Student: The target is chorismate mutase from Hyphomicrobiales, possibly a single domain of it, and the binder is a nanobody.

Target sequence: MIVNEVLALQQAIDQIDDQLIELLRRRFEHSRRIGVIKKSAAQPPVDPSRVQSQRDRFLRHCAESGLDPEMSKQLLLAITDRVIAERLAAAD

Starting design: QVQLQESGGGLVQAGGSLRLSCAASGSIADFLFATWYRQAPGKQREWVATMYRYDLTQYASSVEGRFTLSRDNAKNTVYLQMNSLKPEDTAVYYCNLVTATGDYWGQGTQVTVSS

The two are predicted to dock like this:
Amino acid sequence: MIVNEVLALQQAIDQIDDQLIELLRRRFEHSRRIGVIKKSAAQPPVDPSRVQSQRDRFLRHCAESGLDPEMSKQLLLAITDRVIAERLAAAD
Amino acid sequence: QVQLQESGGGLVQAGGSLRLSCAASGSIADFLFATWYRQAPGKQREWVATMYRYDLTQYASSVEGRFTLSRDNAKNTVYLQMNSLKPEDTAVYYCNLVTATGDYWGQGTQVTVSS
Repeated sequence: MIVNEVLALQQAIDQIDDQLIELLRRRFEHSRRIGVIKKSAAQPPVDPSRVQSQRDRFLRHCAESGLDPEMSKQLLLAITDRVIAERLAAAD
Repeated sequence: QVQLQESGGGLVQAGGSLRLSCAASGSIADFLFATWYRQAPGKQREWVATMYRYDLTQYASSVEGRFTLSRDNAKNTVYLQMNSLKPEDTAVYYCNLVTATGDYWGQGTQVTVSS
């Protein structure tokens, strides 16, 4: 039986996708914990300067890794939009 | 590359209203947030209010209920409606626009509230 190189690469991509999903889950877990701490401390739920510094760091690392700039912006926006929406809804 | 121009400041009596505008010279389609800060003479700059994408907003406790953010995408402009103004609101108001790739500031507009 001949091993299909395409099938092996598809399996590797599936494993990478599983890792990406788990990393996102952990990232949002930490973000939600920060939201709980801020609410209990009566602090503003979102800090715009922190959002800006995360953008700078994120896009710099994407560029250094050779990722497409437009894809990198869309990924950043998907993550930060959801974080901000969750934080503001929880504080209300 | 994007330039911001604040306008709408002026002198108003306590209890009055002003609407500040922050107009961008180019598209703001990929903005992350727009923030108003204010600075009175001899004091540190103070955060006033921030608008995020999808019209989500956050206000400082000192202005909540009195100030309202809005925007007009066709004009690339963010507004700060200031009602029930107090002498303590007297300051230079600055607009900050942060996009996915940029950070832009206006030059400020003076708001003076007389008693």

How does the nanobody sit?

Tutor: Numbering each chain sequentially, its CDR1 touches target P48, V51, Q52, R55 and L77. CDR2 covers loop residues P45 and V46 and a helical stretch from L77 to L88, while CDR3 reaches Q52, R55 and K73. Every structure and outcome here is computed rather than measured. Each variant is compared with the parent, the best design so far.

Student: What does Y52L do? The binder's Y52 lies against target V46, I84 and L88.

Tutor: Predicted binding is far weaker, with no reliable pose. Leucine is hydrophobic too, but may lack the ring's reach across that patch.

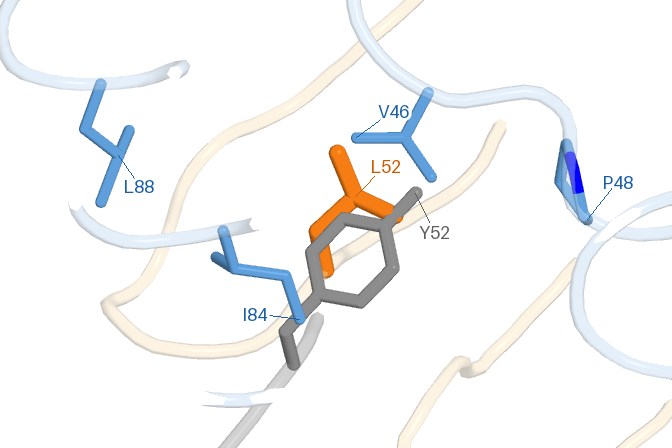
Y52L near target V46, P48, I84 and L88, with the old side chain gray, the new one orange and target residues blue. In every panel, a dashed line is a polar contact in that particular model; the text follows the consensus of the predictions, so the two can differ.

Student: And Y52E with T101W, where CDR3's T101 touches target K73?

Tutor: Predicted affinity is much lower, and the placement is uncertain. A charge on a hydrophobic patch is plausibly costly, though the tryptophan could contribute.

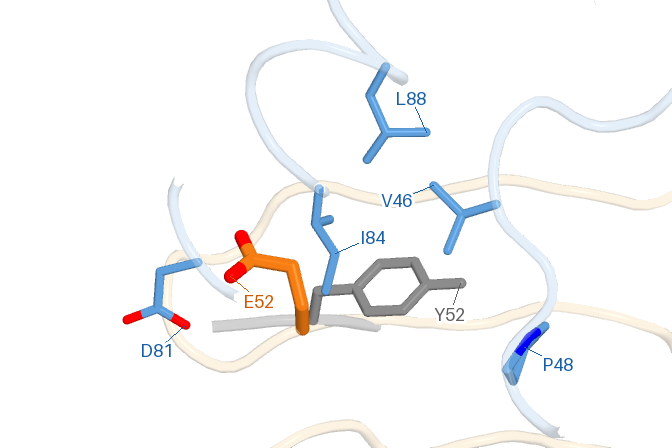
Y52E laid onto the parent's pose, near target V46, I84 and L88.

Student: What about F33I, L56K and D103V? F33 contacts target P48, V51 and Q52, L56 contacts A85 and L88, and D103 hydrogen-bonds to Q52.

Tutor: This is expected to be a far weaker binder, without a dependable pose. Three contact sites change together, so none can be singled out.

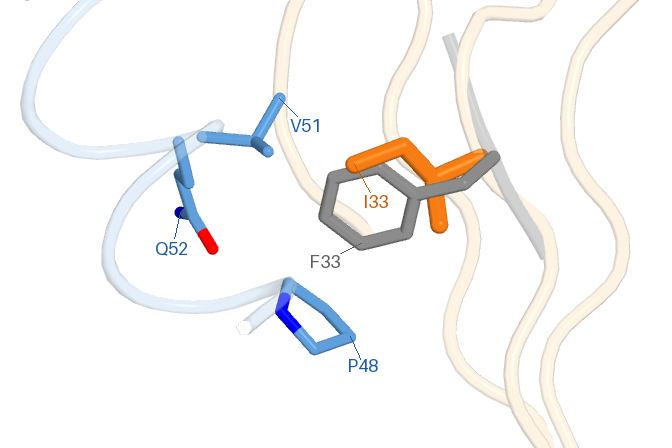
F33I laid onto the parent's pose, near target P48, V51 and Q52.

Student: How does L32M fare? L32, in CDR1, rests on target R55 and L77.

Tutor: It is predicted to boost binding greatly and becomes the parent. Methionine keeps both contacts and adds L76, probably because its longer, flexible chain reaches further.

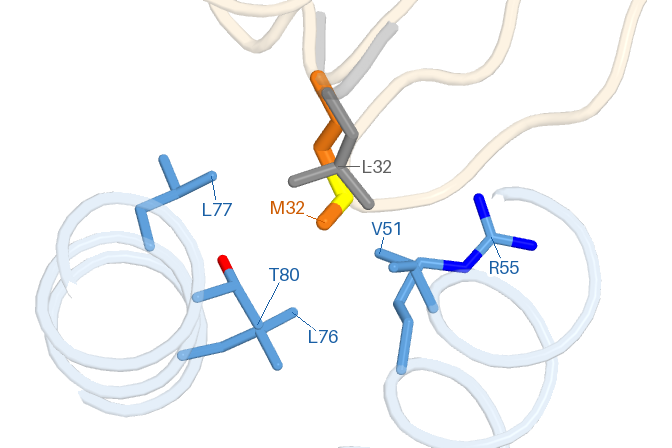
L32M near target R55, L76 and L77.

Student: Take D30G, L56I and T101I. D30 grazes target K73, L56 contacts A85 and L88, and T101 brushes R55 and K73.

Tutor: The variant is inferior by the score. I56 keeps its partners and I101 settles against K73, but G30 has no steady contact and binder Q58 loses P45. Those losses may contribute.

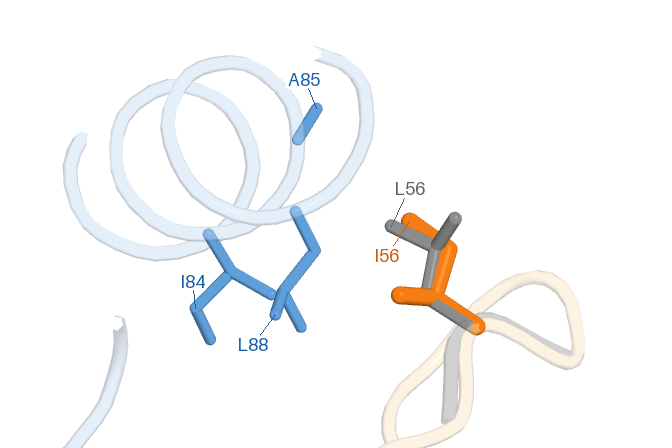
L56I near target I84, A85 and L88.

Student: What if Y52N replaces the ring over V46, I84 and L88?

Tutor: Predicted binding is weaker. N52 touches only L88. Binder F33 picks up V46 and I84, perhaps compensating partly, while M32 loses R55 and L76. Asparagine seems too small and polar to cover the patch.

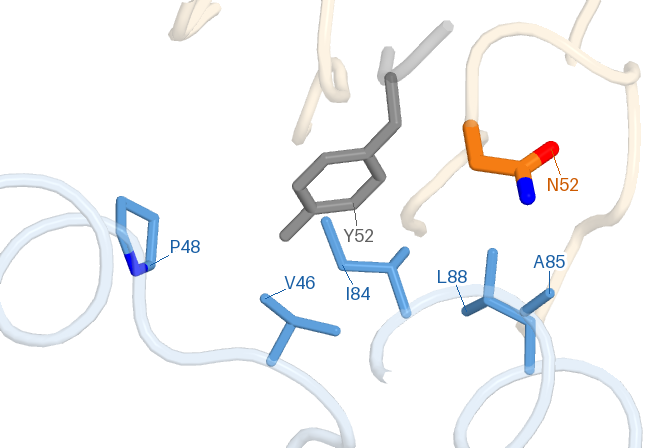
Y52N near target V46, I84 and L88.

Student: And Y52R, at the same patch?

Tutor: It is predicted to diminish binding sharply, leaving no trustworthy pose. Arginine has length, but its charge probably suits these nonpolar neighbors poorly.

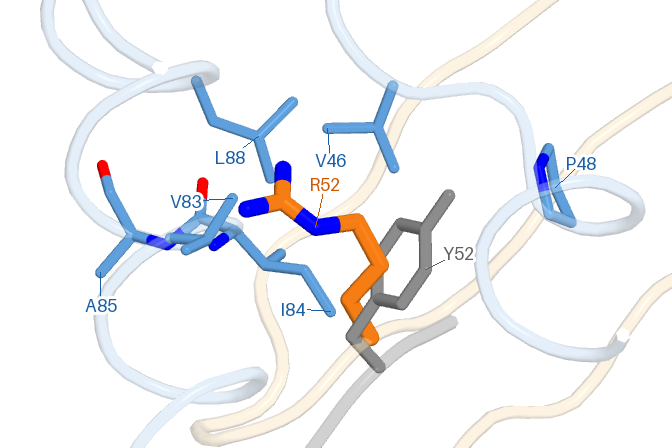
Y52R laid onto the parent's pose, near target V46, I84 and L88.

Student: Consider Q58L, T99D and A100D. Q58 contacts target P45, V46 and L88 and hydrogen-bonds to V46's backbone. T99's backbone bonds to R55, and A100 touches K73.

Tutor: Predicted affinity is far lower, with no clear pose. Leucine cannot make Q58's side-chain hydrogen bond, but the two new acids may also matter.

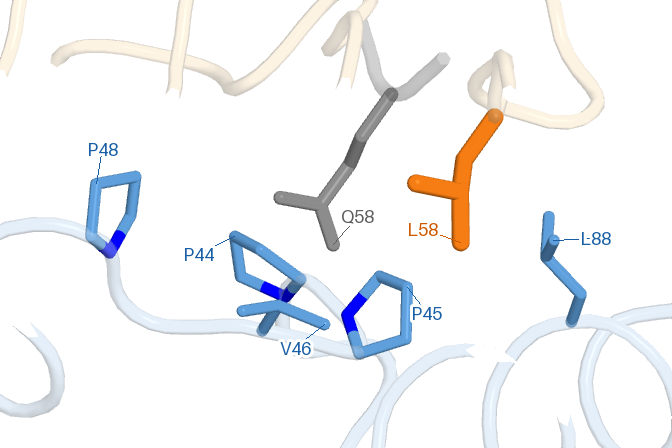
Q58L near target P45, V46 and L88.

Student: What of M32T, R53N and Y54R? M32 contacts target R55, L76 and L77. R53 touches L77 and forms a salt bridge with D81, which Y54 also contacts.

Tutor: The variant is far inferior by the score and finds no convincing placement. Shortening 32 and removing the charge at 53 are both plausible causes, and Y54R cannot be cleared.

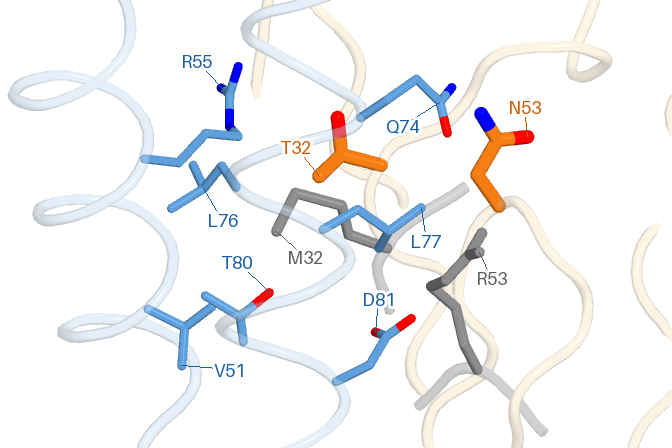
M32T and R53N near target R55, L76, L77 and D81.

Student: How about Y52F, T99Y and A100L? The old residues meet the V46, I84 and L88 patch, R55 and K73, respectively.

Tutor: Predicted binding is stronger, and all three carry forward. F52 keeps the whole patch, suggesting the hydroxyl is dispensable. Y99 retains the backbone bond, and L100 adds L77. Binder D103 gains a salt bridge with R55, although M32 loses L76 and G102 loses its bond to R55. The added nonpolar contact may help, but credit cannot be divided.

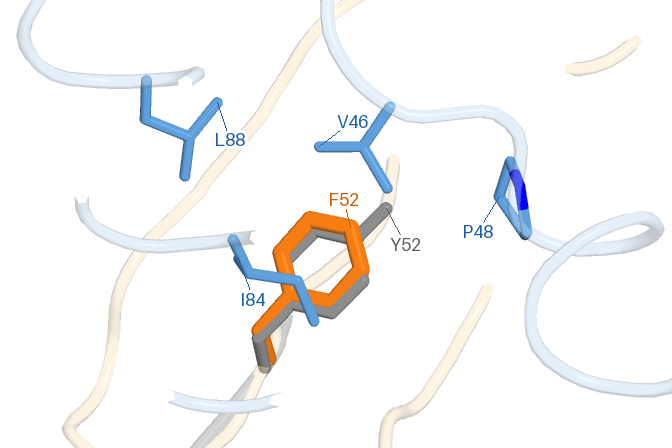
Y52F near target V46, I84 and L88.

Student: What about F33L with V98G? F33 sits against target P48, V51 and Q52, and V98 against Q52.

Tutor: This is expected to be a stronger binder and becomes the parent. L33 keeps all three contacts, while G98 only brushes Q52 and R55. Binder N96 now hydrogen-bonds to Q52, and framework W47 reaches P48 as T50 slips off it. Smaller side chains may allow closer seating, although D103 approaches the like-charged target D56.

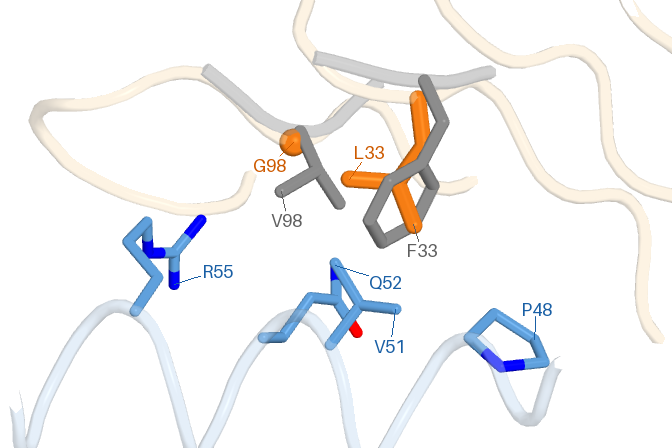
F33L and V98G near target P48, V51, Q52 and R55.

Student: And L100F with G102Y? L100 contacts target K73 and L77, while G102 grazes R55.

Tutor: Predicted affinity is lower. F100 keeps both partners and adds a backbone bond to R55, which Y102 merely brushes. These contacts don't explain the decline.

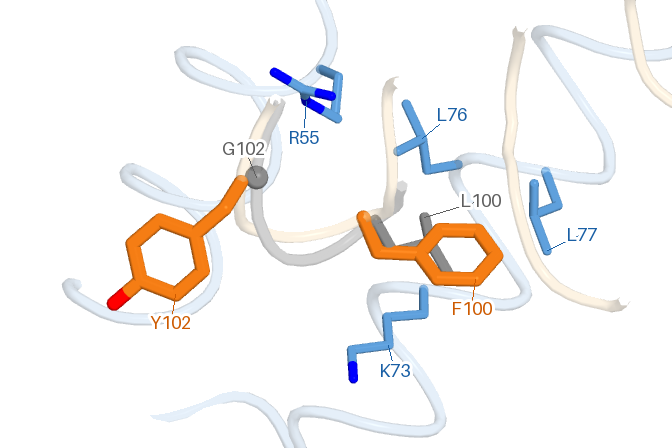
L100F and G102Y near target R55, K73 and L77.

Student: Suppose L100F, at K73 and L77, comes with F52G, at V46, I84 and L88.

Tutor: Predicted binding is much weaker. The pose shifts, and G52 hardly reaches I84 or L88. F100 spreads onto R55, L59 and L76, while L33 trades P48 and V51 for V46 and I84. The binder may be sliding to fill the ring's vacancy.

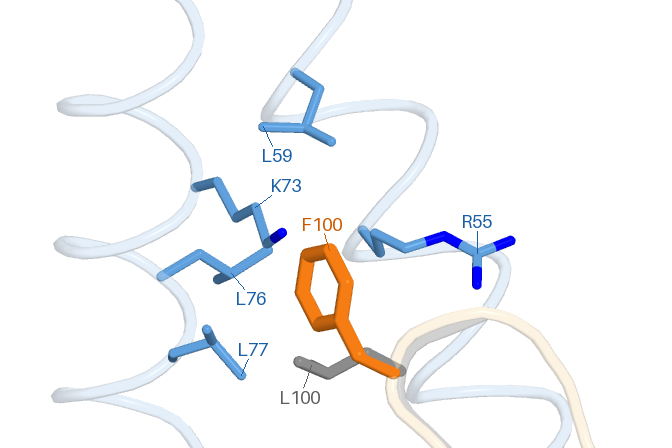
L100F near target R55, L59, K73, L76 and L77, with the parent laid onto the new pose.

Student: What about R53K, Y99R and L100F? R53 meets target L77 and D81, Y99's backbone bonds to R55, and L100 touches K73 and L77.

Tutor: Together they are predicted to diminish binding greatly. The salt bridge and backbone bond survive, but K53 loses L77 and F100 exchanges it for L76. Uncovering L77 may hurt, as may another positive charge near R55.

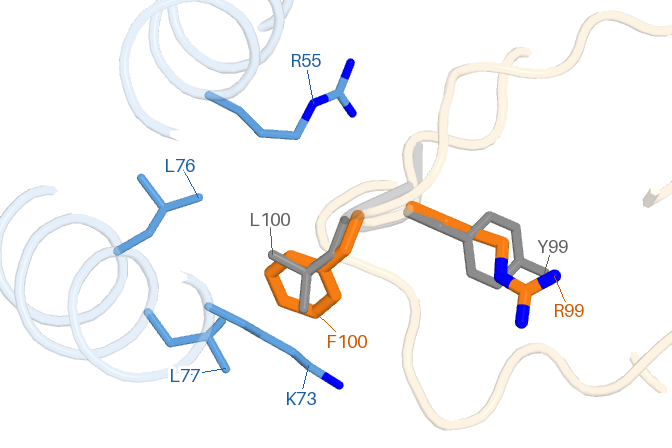
L100F and Y99R near target R55, K73, L76 and L77.

Student: And L33P, F52L and Y99D? L33 contacts target P48, V51 and Q52, F52 covers its hydrophobic patch, and Y99 bonds to R55.

Tutor: This is expected to be a much weaker binder, with an unresolved placement. Leucine at 52 already fared badly alone, and proline could distort CDR1.

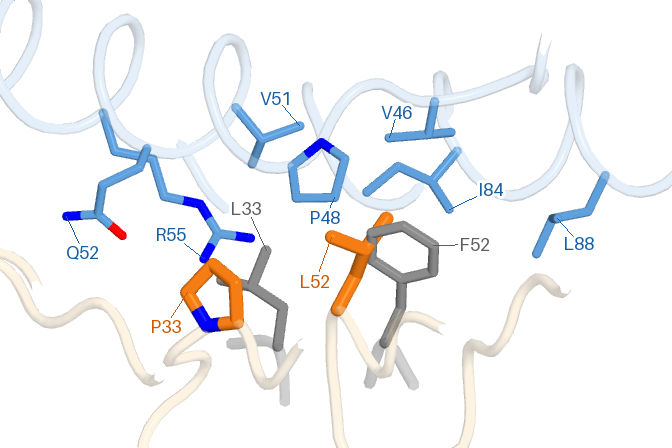
F52L and L33P near target V46, P48, V51, Q52, I84 and L88.

Student: How do T50D, F52G and L56N fare? T50 grazes target P48, F52 covers V46, I84 and L88, and L56 contacts A85 and L88.

Tutor: Predicted affinity is far lower, and no credible pose emerges. Stripping two hydrophobic side chains and adding a charge probably undermines CDR2's packing.

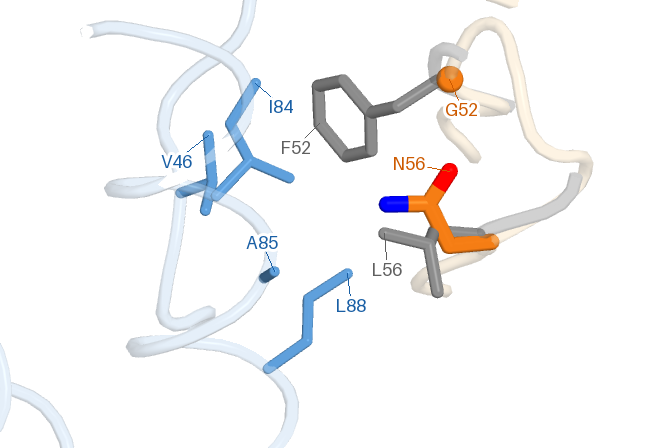
L56N and F52G laid onto the parent's pose, near target V46, I84, A85 and L88.

Student: What does Y99L do, given Y99's backbone bond to target R55?

Tutor: Predicted binding is essentially unchanged, so the parent stays. The bond persists, M32 regains L76 and W47 loses P48. A contact made through the backbone apparently tolerates this swap.

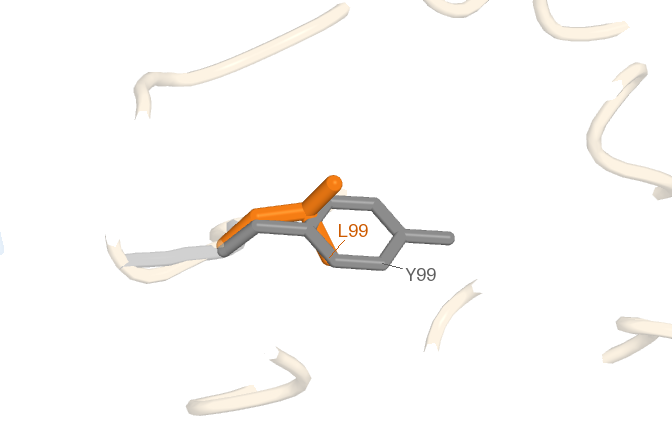
Y99L, with no target residue close enough to be drawn.

Student: Which design comes out best?

Tutor: The one carrying L32M, F33L, Y52F, V98G, T99Y and A100L. Its predicted binding is far stronger than the starting design's, and its interface is confidently modelled.

Final design: QVQLQESGGGLVQAGGSLRLSCAASGSIADFMLATWYRQAPGKQREWVATMFRYDLTQYASSVEGRFTLSRDNAKNTVYLQMNSLKPEDTAVYYCNLGYLTGDYWGQGTQVTVSS

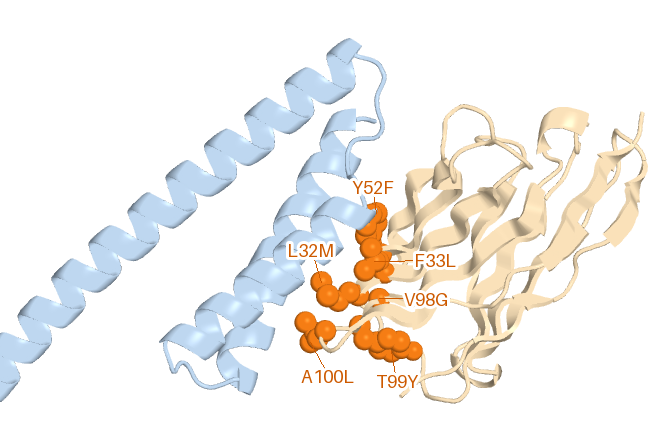
The whole final complex, target pale blue and binder pale orange, with side chains that differ from the start as orange spheres.

Student: So what does this target want from a binder?

Tutor: The predictions favor an aromatic ring at binder position 52, over target V46, I84 and L88, and methionine at 32, against R55 and L77. Those preferences have support from single substitutions. With less certainty, they favor leucines at 33, 56 and 100, facing P48, L88 and L77 respectively, and glycine at 98.

The best model's polar contacts come from binder R53 to target D81, Q58 to V46's backbone, N96 to Q52, and D103 to Q52 and R55. Position 99 reaches R55 through its backbone and accepts tyrosine or leucine.

Above all, the predictions argue against small, aliphatic or charged replacements at 52. Phenylalanine at 100 and charges at 99 also appear only in variants predicted to bind more weakly, though always alongside other substitutions.